Researcher: The target is the non-heme iron oxygenase ferredoxin subunit from an Elusimicrobiota bacterium: MASKIKLAPESAIKEGQTYVYDVLENKKKVALRRLDGKIYAFEDRCSHDDGELASGPVLENCMIECPRHGARFNIKTGKVLRMPAVVDIETYPVNIKEGDVWIEMPADAG

The starting antibody Fv, with heavy chain (HC) and light chain (LC) each numbered sequentially, is: VH: QVQLVQSGAEVRKPGASVKVSCKASGDSFSDLYISWVRQAPGQGLEWMGGIIVFLGQTNYAQAFQGRVTITANESTSTAYMELSSLRSEDTAIYYCARNRRRYPGLFYWGAGTLVTVSS VL: DIQMTQSPSTLSASIGDRVTITCRASEGSKYNFAWYQQKPGKAPKLLIYKASTLQSGAPSRFSGSGSGTDFTLTISSLQPDDFATYYCQQLYLSSITFGGGTKLEIK

Structure prediction before any mutation:
């Protein structure tokens, strides 16, 4: 069963910065990024080495680059775009409700 | 049902090429990272290379660089491994193997394809 | 270029023994570290992934541990079905490297 999680006021999420939240009792980290006014949510985990991703640069075409080895992912879809990662990262639907950012977390993220 | 079905056994002469197929089912093919692993008689496992199906992007082990080509056809959900300039020491069982969801480990394996290279 | 050293290459043991197999990986993380079991004439079968997570359907007598460079596979009480060859595996920089294997034989 999917979980709905409130992360932050929408106004706290500024363009040009990536924000990281601990969720599910610190079992997961979720990053939020505003791109052209719209907020996207993705897991703060590079699928290459399980290290943090959100501190990496956000490049053109909604791409984030892992700071350690340069793996790239689409922030909107999670699709891997550049080795050394070879699989996608997780992304989460975002809803703005009563001025707050909510995400939908799948129940059995395996 | 997750399944990897490989093409049948092959016999080749030295200097020839061989192309082995691996048809995947059960999950979205474009989400897969597919690897090819071989095992010569009495020997260990040797990774040859892999392909990120969505990107069509490959990485090859140094030992096979220049001789191996890995491709994928999304319309048929089939990956291919072609090995050229065959030698007798290329006699081996060739496996395809794939990931599960967002983990790159080799969770599912084909049954293997025996390739015999003999004069 | 990752180096994988798996030891021992052959191990003789009796039913009921505690068995330990080791791998040293020069690079990579426990997230991409795995163990495989292979029986003669069969494809390898994933046993443990993420260094310590037991694959569904694998017997609970198997466990994995380690981080950094040193990893172990342990069988707490050897059973007849466990006589097989075991391989460790690391993924680093989109390349997969296997250890040389450990053939586990009945004493």
């Amino acid at each position: 069963m999917a979980s709905k999680i409130k992360l932050a006021p929408e106004s706290a999420i500024k363009e040009g910065q990536t924000y990281v939240y601990d969720v599910l009792e610190n079992k997961k980290k979720v990053a939020l990024r505003r791109l052209d006014g719209k907020i996207y949510a993705f897991e703060d985990r590079c699928s290459h080495d399980d290290g943090e991703l959100a501190s990496g640069p956000v490049l053109e075409n909604c791409m984030i680059e892992c700071p350690r080895h340069g793996a790239r992912f689409n922030i909107k879809t999670g699709k891997v775009l550049r080795m050394p990662a070879v699989v996608d990262i997780e992304t989460y639907p975002v809803n703005i409700k009563e001025g707050d950012v909510w995400i939908e977390m799948p129940a059995d993220a395996g | 049902q997750v399944q990897l079905v490989q093409s049948g056994a092959e016999v080749r002469k030295p200097g020839a090429s061989v192309k082995v197929s691996c048809k995947a089912s059960g999950d979205s093919f474009s989400d897969l990272y597919i690897s090819w692993v071989r095992q010569a008689p009495g020997q260990g496992l040797e990774w040859m290379g892999g392909i990120i199906v969505f990107l069509g992007q490959t990485n090859y082990a140094q030992a096979f660089q220049g001789r191996v080509t890995i491709t994928a056809n999304e319309s048929t959900s089939t990956a291919y491994m072609e090995l050229s300039s065959l030698r007798s020491e290329d006699t081996a069982i060739y496996y395809c193997a794939r990931n599960r969801r967002r983990y790159p480990g080799l969770f599912y394996w084909g049954a293997g394809t025996l390739v015999t290279v003999s004069s | 270029d990752i180096q994988m050293t798996q030891s021992p290459s052959t191990l003789s043991a009796s039913i009921g023994d505690r068995v330990t197999i080791t791998c040293r990986a020069s690079e990579g993380s426990k997230y991409n570290f795995a163990w495989y079991q292979q029986k003669p004439g069969k494809a390898p079968k994933l046993l443990i992934y993420k260094a310590s997570t037991l694959q569904s359907g694998a017997p609970s007598r198997f466990s994995g541990s380690g981080s950094g460079t040193d990893f172990t596979l342990t069988i707490s009480s050897l059973q007849p079905d466990d006589f097989a060859t075991y391989y460790c595996q690391q993924l680093y920089l989109s390349s997969i490297t296997f250890g040389g294997g450990t053939k586990l034989e009945i004493k």

Modeller: All structures and binding effects here are predictions, so experiments might show something different.

Researcher: What does LC I96->F do in the first round?

Modeller: It is predicted to boost binding. The isoleucine in CDR-L3 has no lasting contact with the target, whereas phenylalanine reaches target V86, and HC P104 settles against the same valine. The larger ring probably helps enclose this hydrophobic side chain. This design becomes the reference, the running best on which new edits are made and judged.

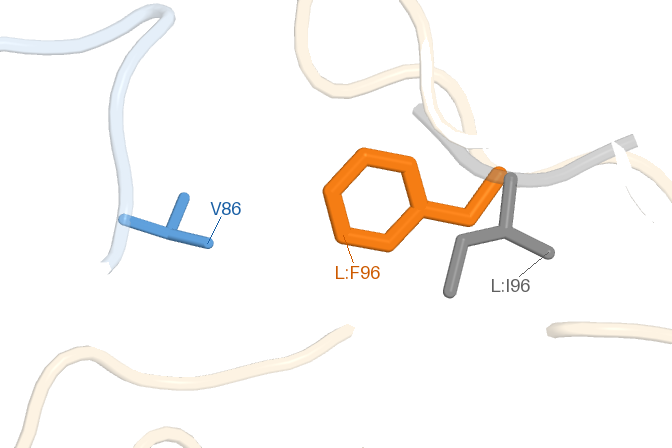
LC I96->F is shown with target V86, with the old side chain gray, the new one orange and the target blue. The close-ups each come from a single predicted structure, whose polar contacts are dashed; the discussion ignores those that don't recur across predictions.

Researcher: What about LC S94->P, in the same loop?

Modeller: Predicted affinity is about the same. Serine only grazes target M83 and P84, and proline holds no contact. LC S29 gains contacts with target D49 and D50, while CDR-H3 loses some with target V86 and V87, so the changes may cancel. The reference keeps serine.

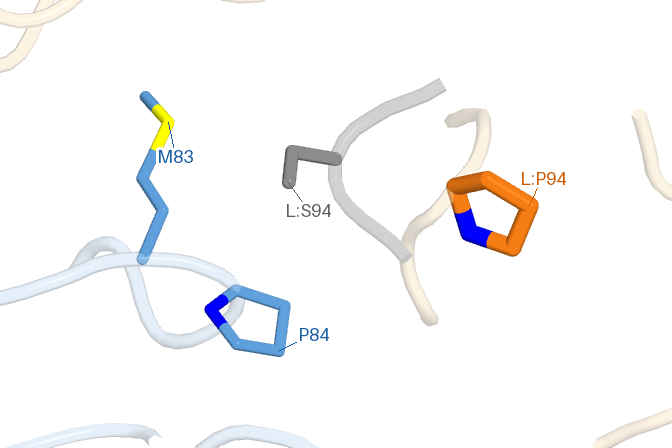
LC S94->P is shown with target M83 and P84.

Researcher: How does LC Y31->R fare in CDR-L1?

Modeller: The predicted effect is neutral. Tyrosine hydrogen-bonds to target R45 and lies against H48, D49 and D50. Arginine might seem suited to those aspartates, but it merely brushes D50. A new hydrogen bond from LC N32 to the target S47 backbone may offset some of the loss. The edit is not kept.

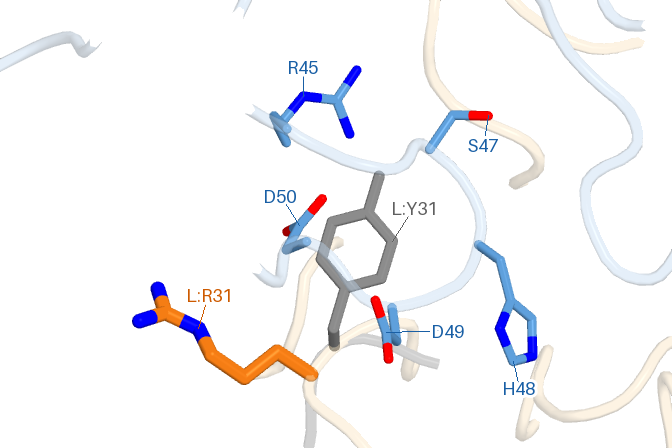
LC Y31->R is shown with target R45, S47, H48, D49 and D50.

Researcher: And HC I52->V together with HC R102->K?

Modeller: Binding is expected to stay much the same. In CDR-H2, isoleucine contacts target V80, M83 and V86, while the shorter valine retains only V86. In CDR-H3, lysine preserves arginine's salt bridge to target E90, adds contact with D88 and hydrogen-bonds through its backbone to R45. Both edits conserve the side chain's character, though opposing effects could be hidden in the pair. The reference stands.

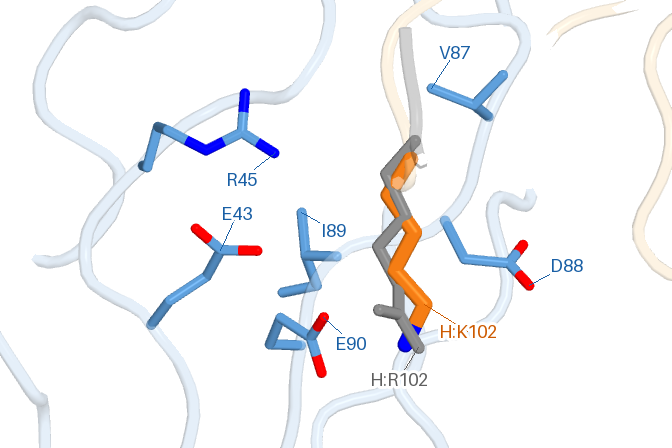
HC R102->K is shown with target R45, D88, I89, E90 and their neighbours.

Researcher: What happens with HC N99->Y in CDR-H3?

Modeller: It is expected to hurt. Asparagine rests against target V87, and tyrosine touches both V86 and V87. However, the binding pose shifts, and LC Y92 loses its hydrogen bond to target H69. The ring may be too bulky to fit without disturbing other contacts, and it is dropped.

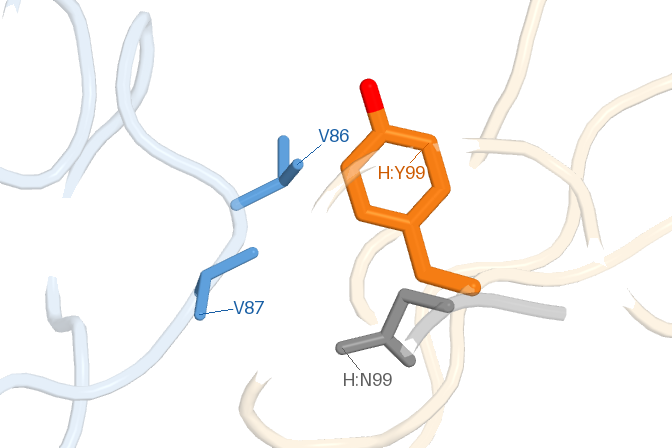
HC N99->Y is shown with target V86 and V87.

Researcher: The next round pairs HC Y33->F with HC I52->T. What comes of it?

Modeller: Predicted affinity is far lower. In CDR-H1, phenylalanine keeps tyrosine's contact with target V86. Threonine only skims target V80 and V86, where isoleucine sits against both and M83. HC P104 and LC F96 also lose hold of V86. A small polar residue plausibly suits this hydrophobic patch poorly, but this round alone cannot divide the blame. Neither edit stays.

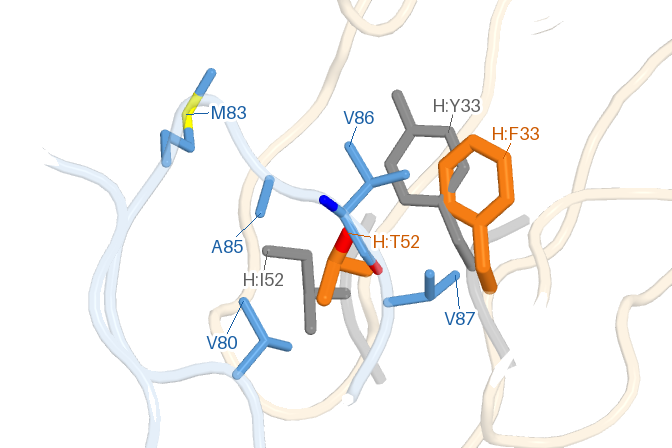
HC Y33->F and HC I52->T are shown with target V80, M83, A85, V86 and V87.

Researcher: What about HC Y103->G with HC P104->Q, both in CDR-H3?

Modeller: The pair is predicted to diminish binding. Glycine gives up tyrosine's faint touch on target V87, and glutamine trades proline's contact with V86 for hydrogen bonds to the target backbone at S47 and H48. Nearby, HC N99 loses target V87 and HC R102 loses target I89. Adding glycine and removing proline may loosen the loop, at a cost the new polar contacts do not repay. The reference is unchanged.

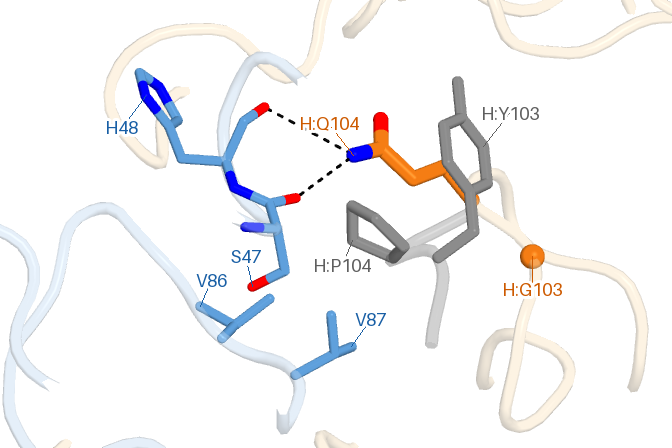
HC Y103->G and HC P104->Q are shown with target S47, H48, V86 and V87.

Researcher: What does HC Y33->F do alone?

Modeller: Its predicted effect is negative, so tyrosine stays. Either ring contacts target V86, which leaves the hydroxyl's role unexplained, although HC P104 loses V86 and LC L93 loses its contacts with target H48 and H69. The drop is smaller than with HC I52->T included, suggesting that the threonine adds harm in that pair.

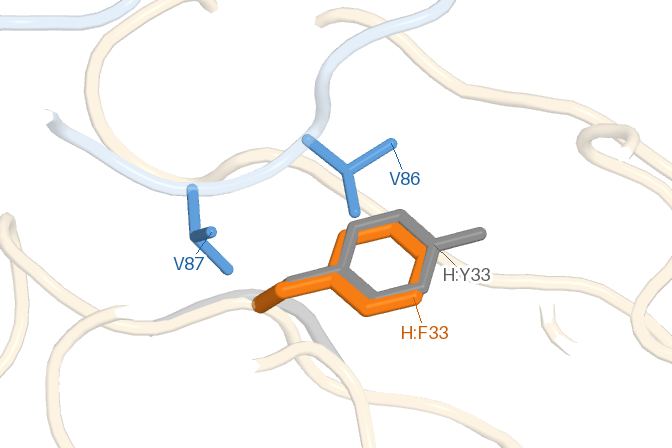
HC Y33->F is shown with target V86 and V87.

Researcher: And LC Y92->S in CDR-L3?

Modeller: This is expected to be a weaker binder. Tyrosine lies against target H48 and H69 and hydrogen-bonds to H69, while serine makes only glancing contact with H48 and D49. Serine has a hydroxyl too, but apparently lacks the reach and flat surface to engage the histidines. The reference keeps tyrosine.

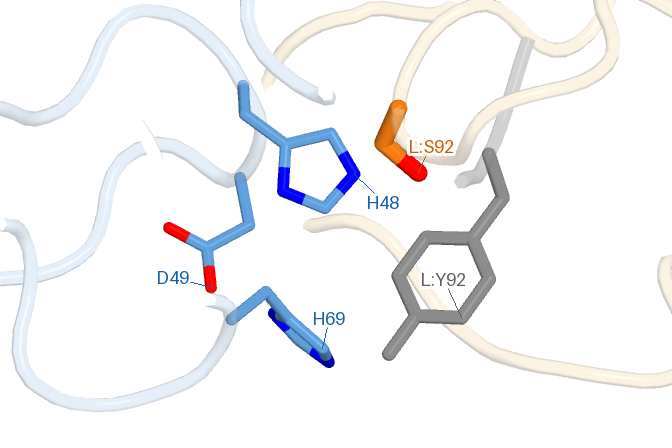
LC Y92->S is shown with target H48, D49 and H69.

Researcher: How does LC S94->A compare with the reference?

Modeller: Predicted affinity is higher. Serine's marginal contact with target M83 and P84 becomes a steady one between alanine and P84, although LC L93 loses P84 and LC F96 slips from target V86. A methyl group seems to suit the target's nonpolar proline ring. Proline at this binder position brings no gain, perhaps because it constrains the backbone. Alanine joins LC F96 in the reference.

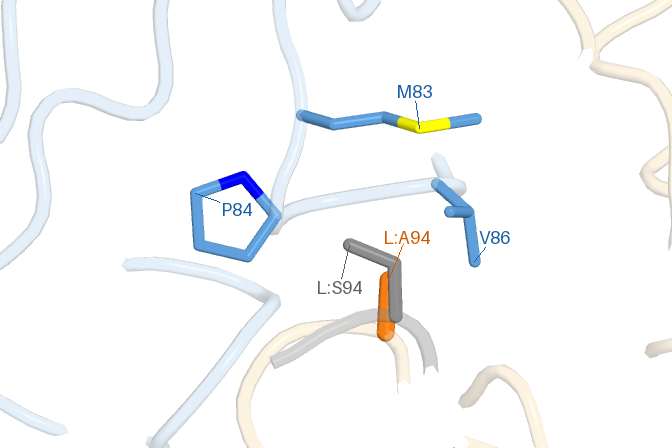
LC S94->A is shown with target M83, P84 and V86.

Researcher: What does HC N59->Y do in CDR-H2?

Modeller: It is predicted to diminish binding and is set aside. Both asparagine and tyrosine lean on target M83, and nothing else changes detectably, so the contacts do not explain the result.

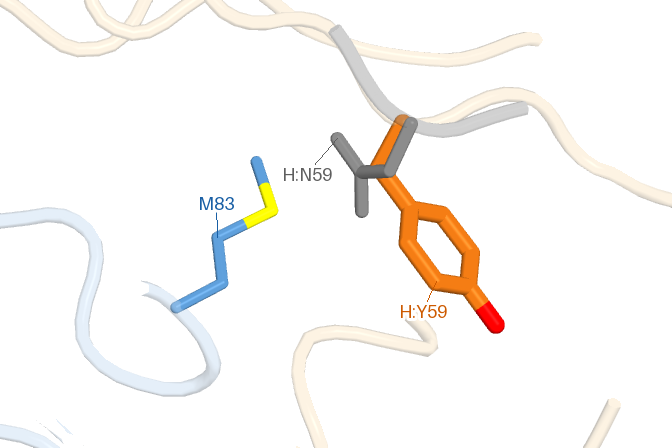
HC N59->Y is shown with target M83.

Researcher: What about HC N99->F?

Modeller: Predicted affinity is lower. Like tyrosine, phenylalanine adds target V86 to asparagine's contact with V87, this time without losses elsewhere. Since both rings fare poorly, bulk is a likelier cause than tyrosine's hydroxyl. Touching more of the target need not mean fitting it better. The edit is dropped.

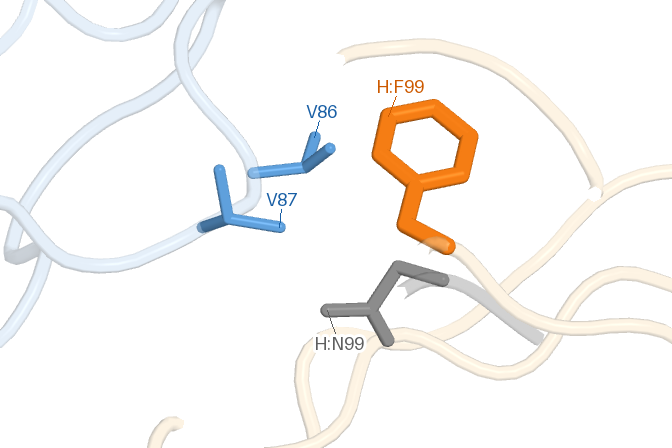
HC N99->F is shown with target V86 and V87.

Researcher: And LC F96->D?

Modeller: That is expected to hurt. Phenylalanine now only grazes target V86, but aspartate has no lasting contact at all, and LC Y92 sits less closely against target H69. Placing a charge near a hydrophobic patch probably costs it favourable interactions with water. Phenylalanine stays.

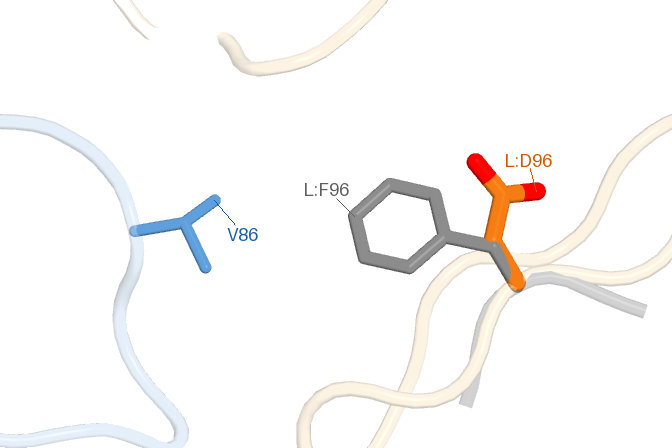
LC F96->D is shown with target V86.

Researcher: This round combines HC Q57->D in CDR-H2 with LC L93->E in CDR-L3. What is the result?

Modeller: The predicted effect is negative. Glutamine rests on target M83, which the shorter aspartate scarcely reaches. Leucine contacts target H69 and hydrogen-bonds through its backbone to H48, and glutamate does neither. LC A94 also loses target P84. Both edits put charge where uncharged side chains make contact, so either could be responsible. Neither is kept.

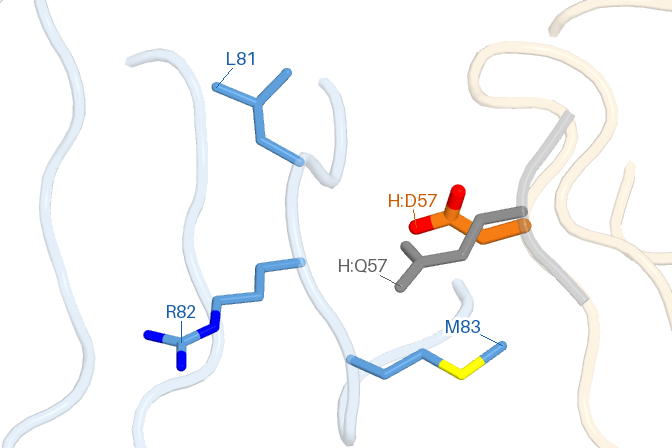
HC Q57->D is shown with target L81, R82 and M83.

Researcher: What about HC Q57->T by itself?

Modeller: Predicted affinity is essentially unchanged. Threonine maintains glutamine's contact with target M83, suggesting that a shorter, neutral side chain can do the same job. The reference retains glutamine.

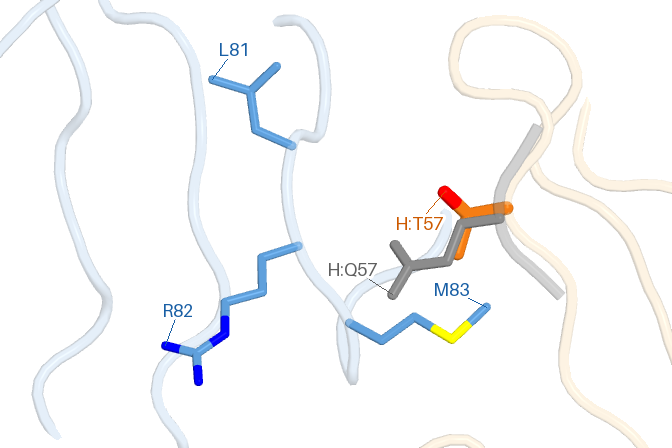
HC Q57->T is shown with target L81, R82 and M83.

Researcher: How do HC N99->T and HC R102->Y fare together?

Modeller: The design is expected to be a stronger binder. Threonine keeps asparagine's contact with target V87. Tyrosine gives up arginine's salt bridge to target E90, but lies along D88, I89 and E90, retains the backbone hydrogen bond to R45 and removes a positive charge near target K28. Next door, HC R101 gains a backbone-to-backbone hydrogen bond with target D88, though it also approaches the like-charged K79. A closer fit along this stretch may explain the gain, but neither edit can be credited alone. Both enter the reference.

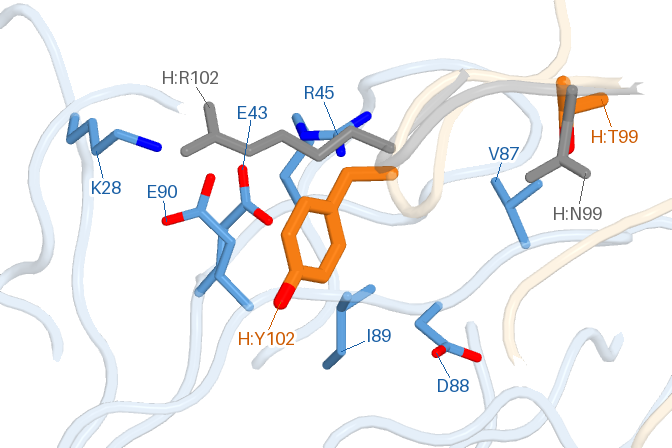
HC N99->T and HC R102->Y are shown with target K28, E43, R45, V87, D88, I89 and E90.

Researcher: What does HC Y103->D do?

Modeller: It is expected to make little difference. Tyrosine brushes target V87, and aspartate brushes V87 and R45 without forming a salt bridge. LC F96 regains target V86, while LC K50 comes near the like-charged target R45. This side chain seems peripheral, and the reference stands.

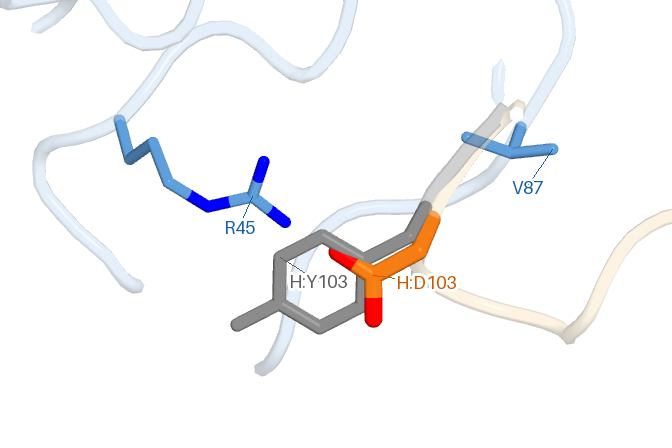
HC Y103->D is shown with target R45 and V87.

Researcher: And LC Y31->F?

Modeller: Predicted binding holds about level, and the edit is not kept. Phenylalanine stays against target D49 and D50 but lacks tyrosine's contact with H48 and its hydrogen bonds to R45 and the S47 backbone. Together with the arginine result, this suggests those bonds add little, perhaps because water can replace them.

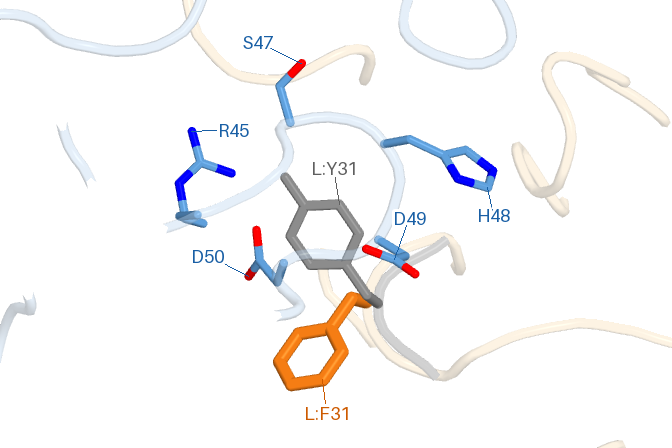
LC Y31->F is shown with target R45, S47, H48, D49 and D50.

Researcher: Which design is best overall?

Modeller: It carries LC I96->F, LC S94->A, HC N99->T and HC R102->Y. Its predicted affinity is far higher than the starting design's, and its interface is modelled with confidence. The sequence is: VH: QVQLVQSGAEVRKPGASVKVSCKASGDSFSDLYISWVRQAPGQGLEWMGGIIVFLGQTNYAQAFQGRVTITANESTSTAYMELSSLRSEDTAIYYCARTRRYYPGLFYWGAGTLVTVSS VL: DIQMTQSPSTLSASIGDRVTITCRASEGSKYNFAWYQQKPGKAPKLLIYKASTLQSGAPSRFSGSGSGTDFTLTISSLQPDDFATYYCQQLYLASFTFGGGTKLEIK

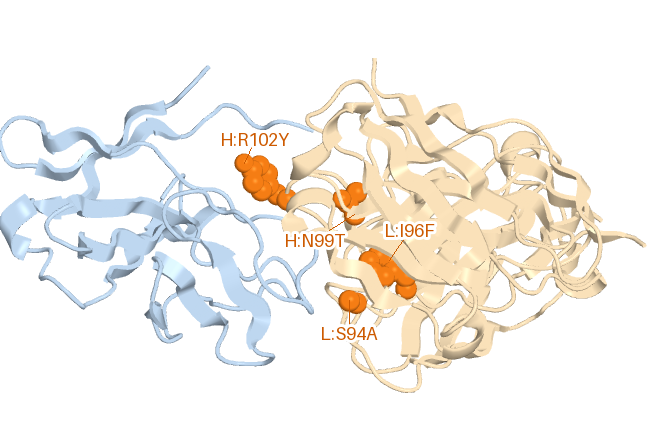
The final complex is shown with the target pale blue, the binder pale orange and the side chains that differ from the start as orange spheres.

Researcher: So what does this target want from a binder?

Modeller: The predictions favour nonpolar cover over the target loop containing M83, P84, V86 and V87. That means tyrosine at HC 33, a hydrophobic branched residue at HC 52, alanine at LC 94 and phenylalanine at LC 96, although that ring's contact with V86 comes and goes. At target H48 and H69, they favour the long aromatic LC Y92 and probably LC L93.

In CDR-H3, they favour a compact threonine at HC 99 combined with tyrosine at HC 102, which lies along target D88 to E90. Salt bridges from HC D31 to target K79 and from HC R101 to target D88 also appear in the final model, though no edit tests them. LC 31 and HC 103 tolerate the single edits tried, and HC 57 accepts threonine.

The predictions argue against aromatic rings at HC 99, tyrosine at HC 59, phenylalanine at HC 33, serine at LC 92 and aspartate at LC 96. On evidence from paired edits only, they also disfavour threonine at HC 52, acidic residues at HC 57 and LC 93 together, and glycine and glutamine in place of HC Y103 and P104.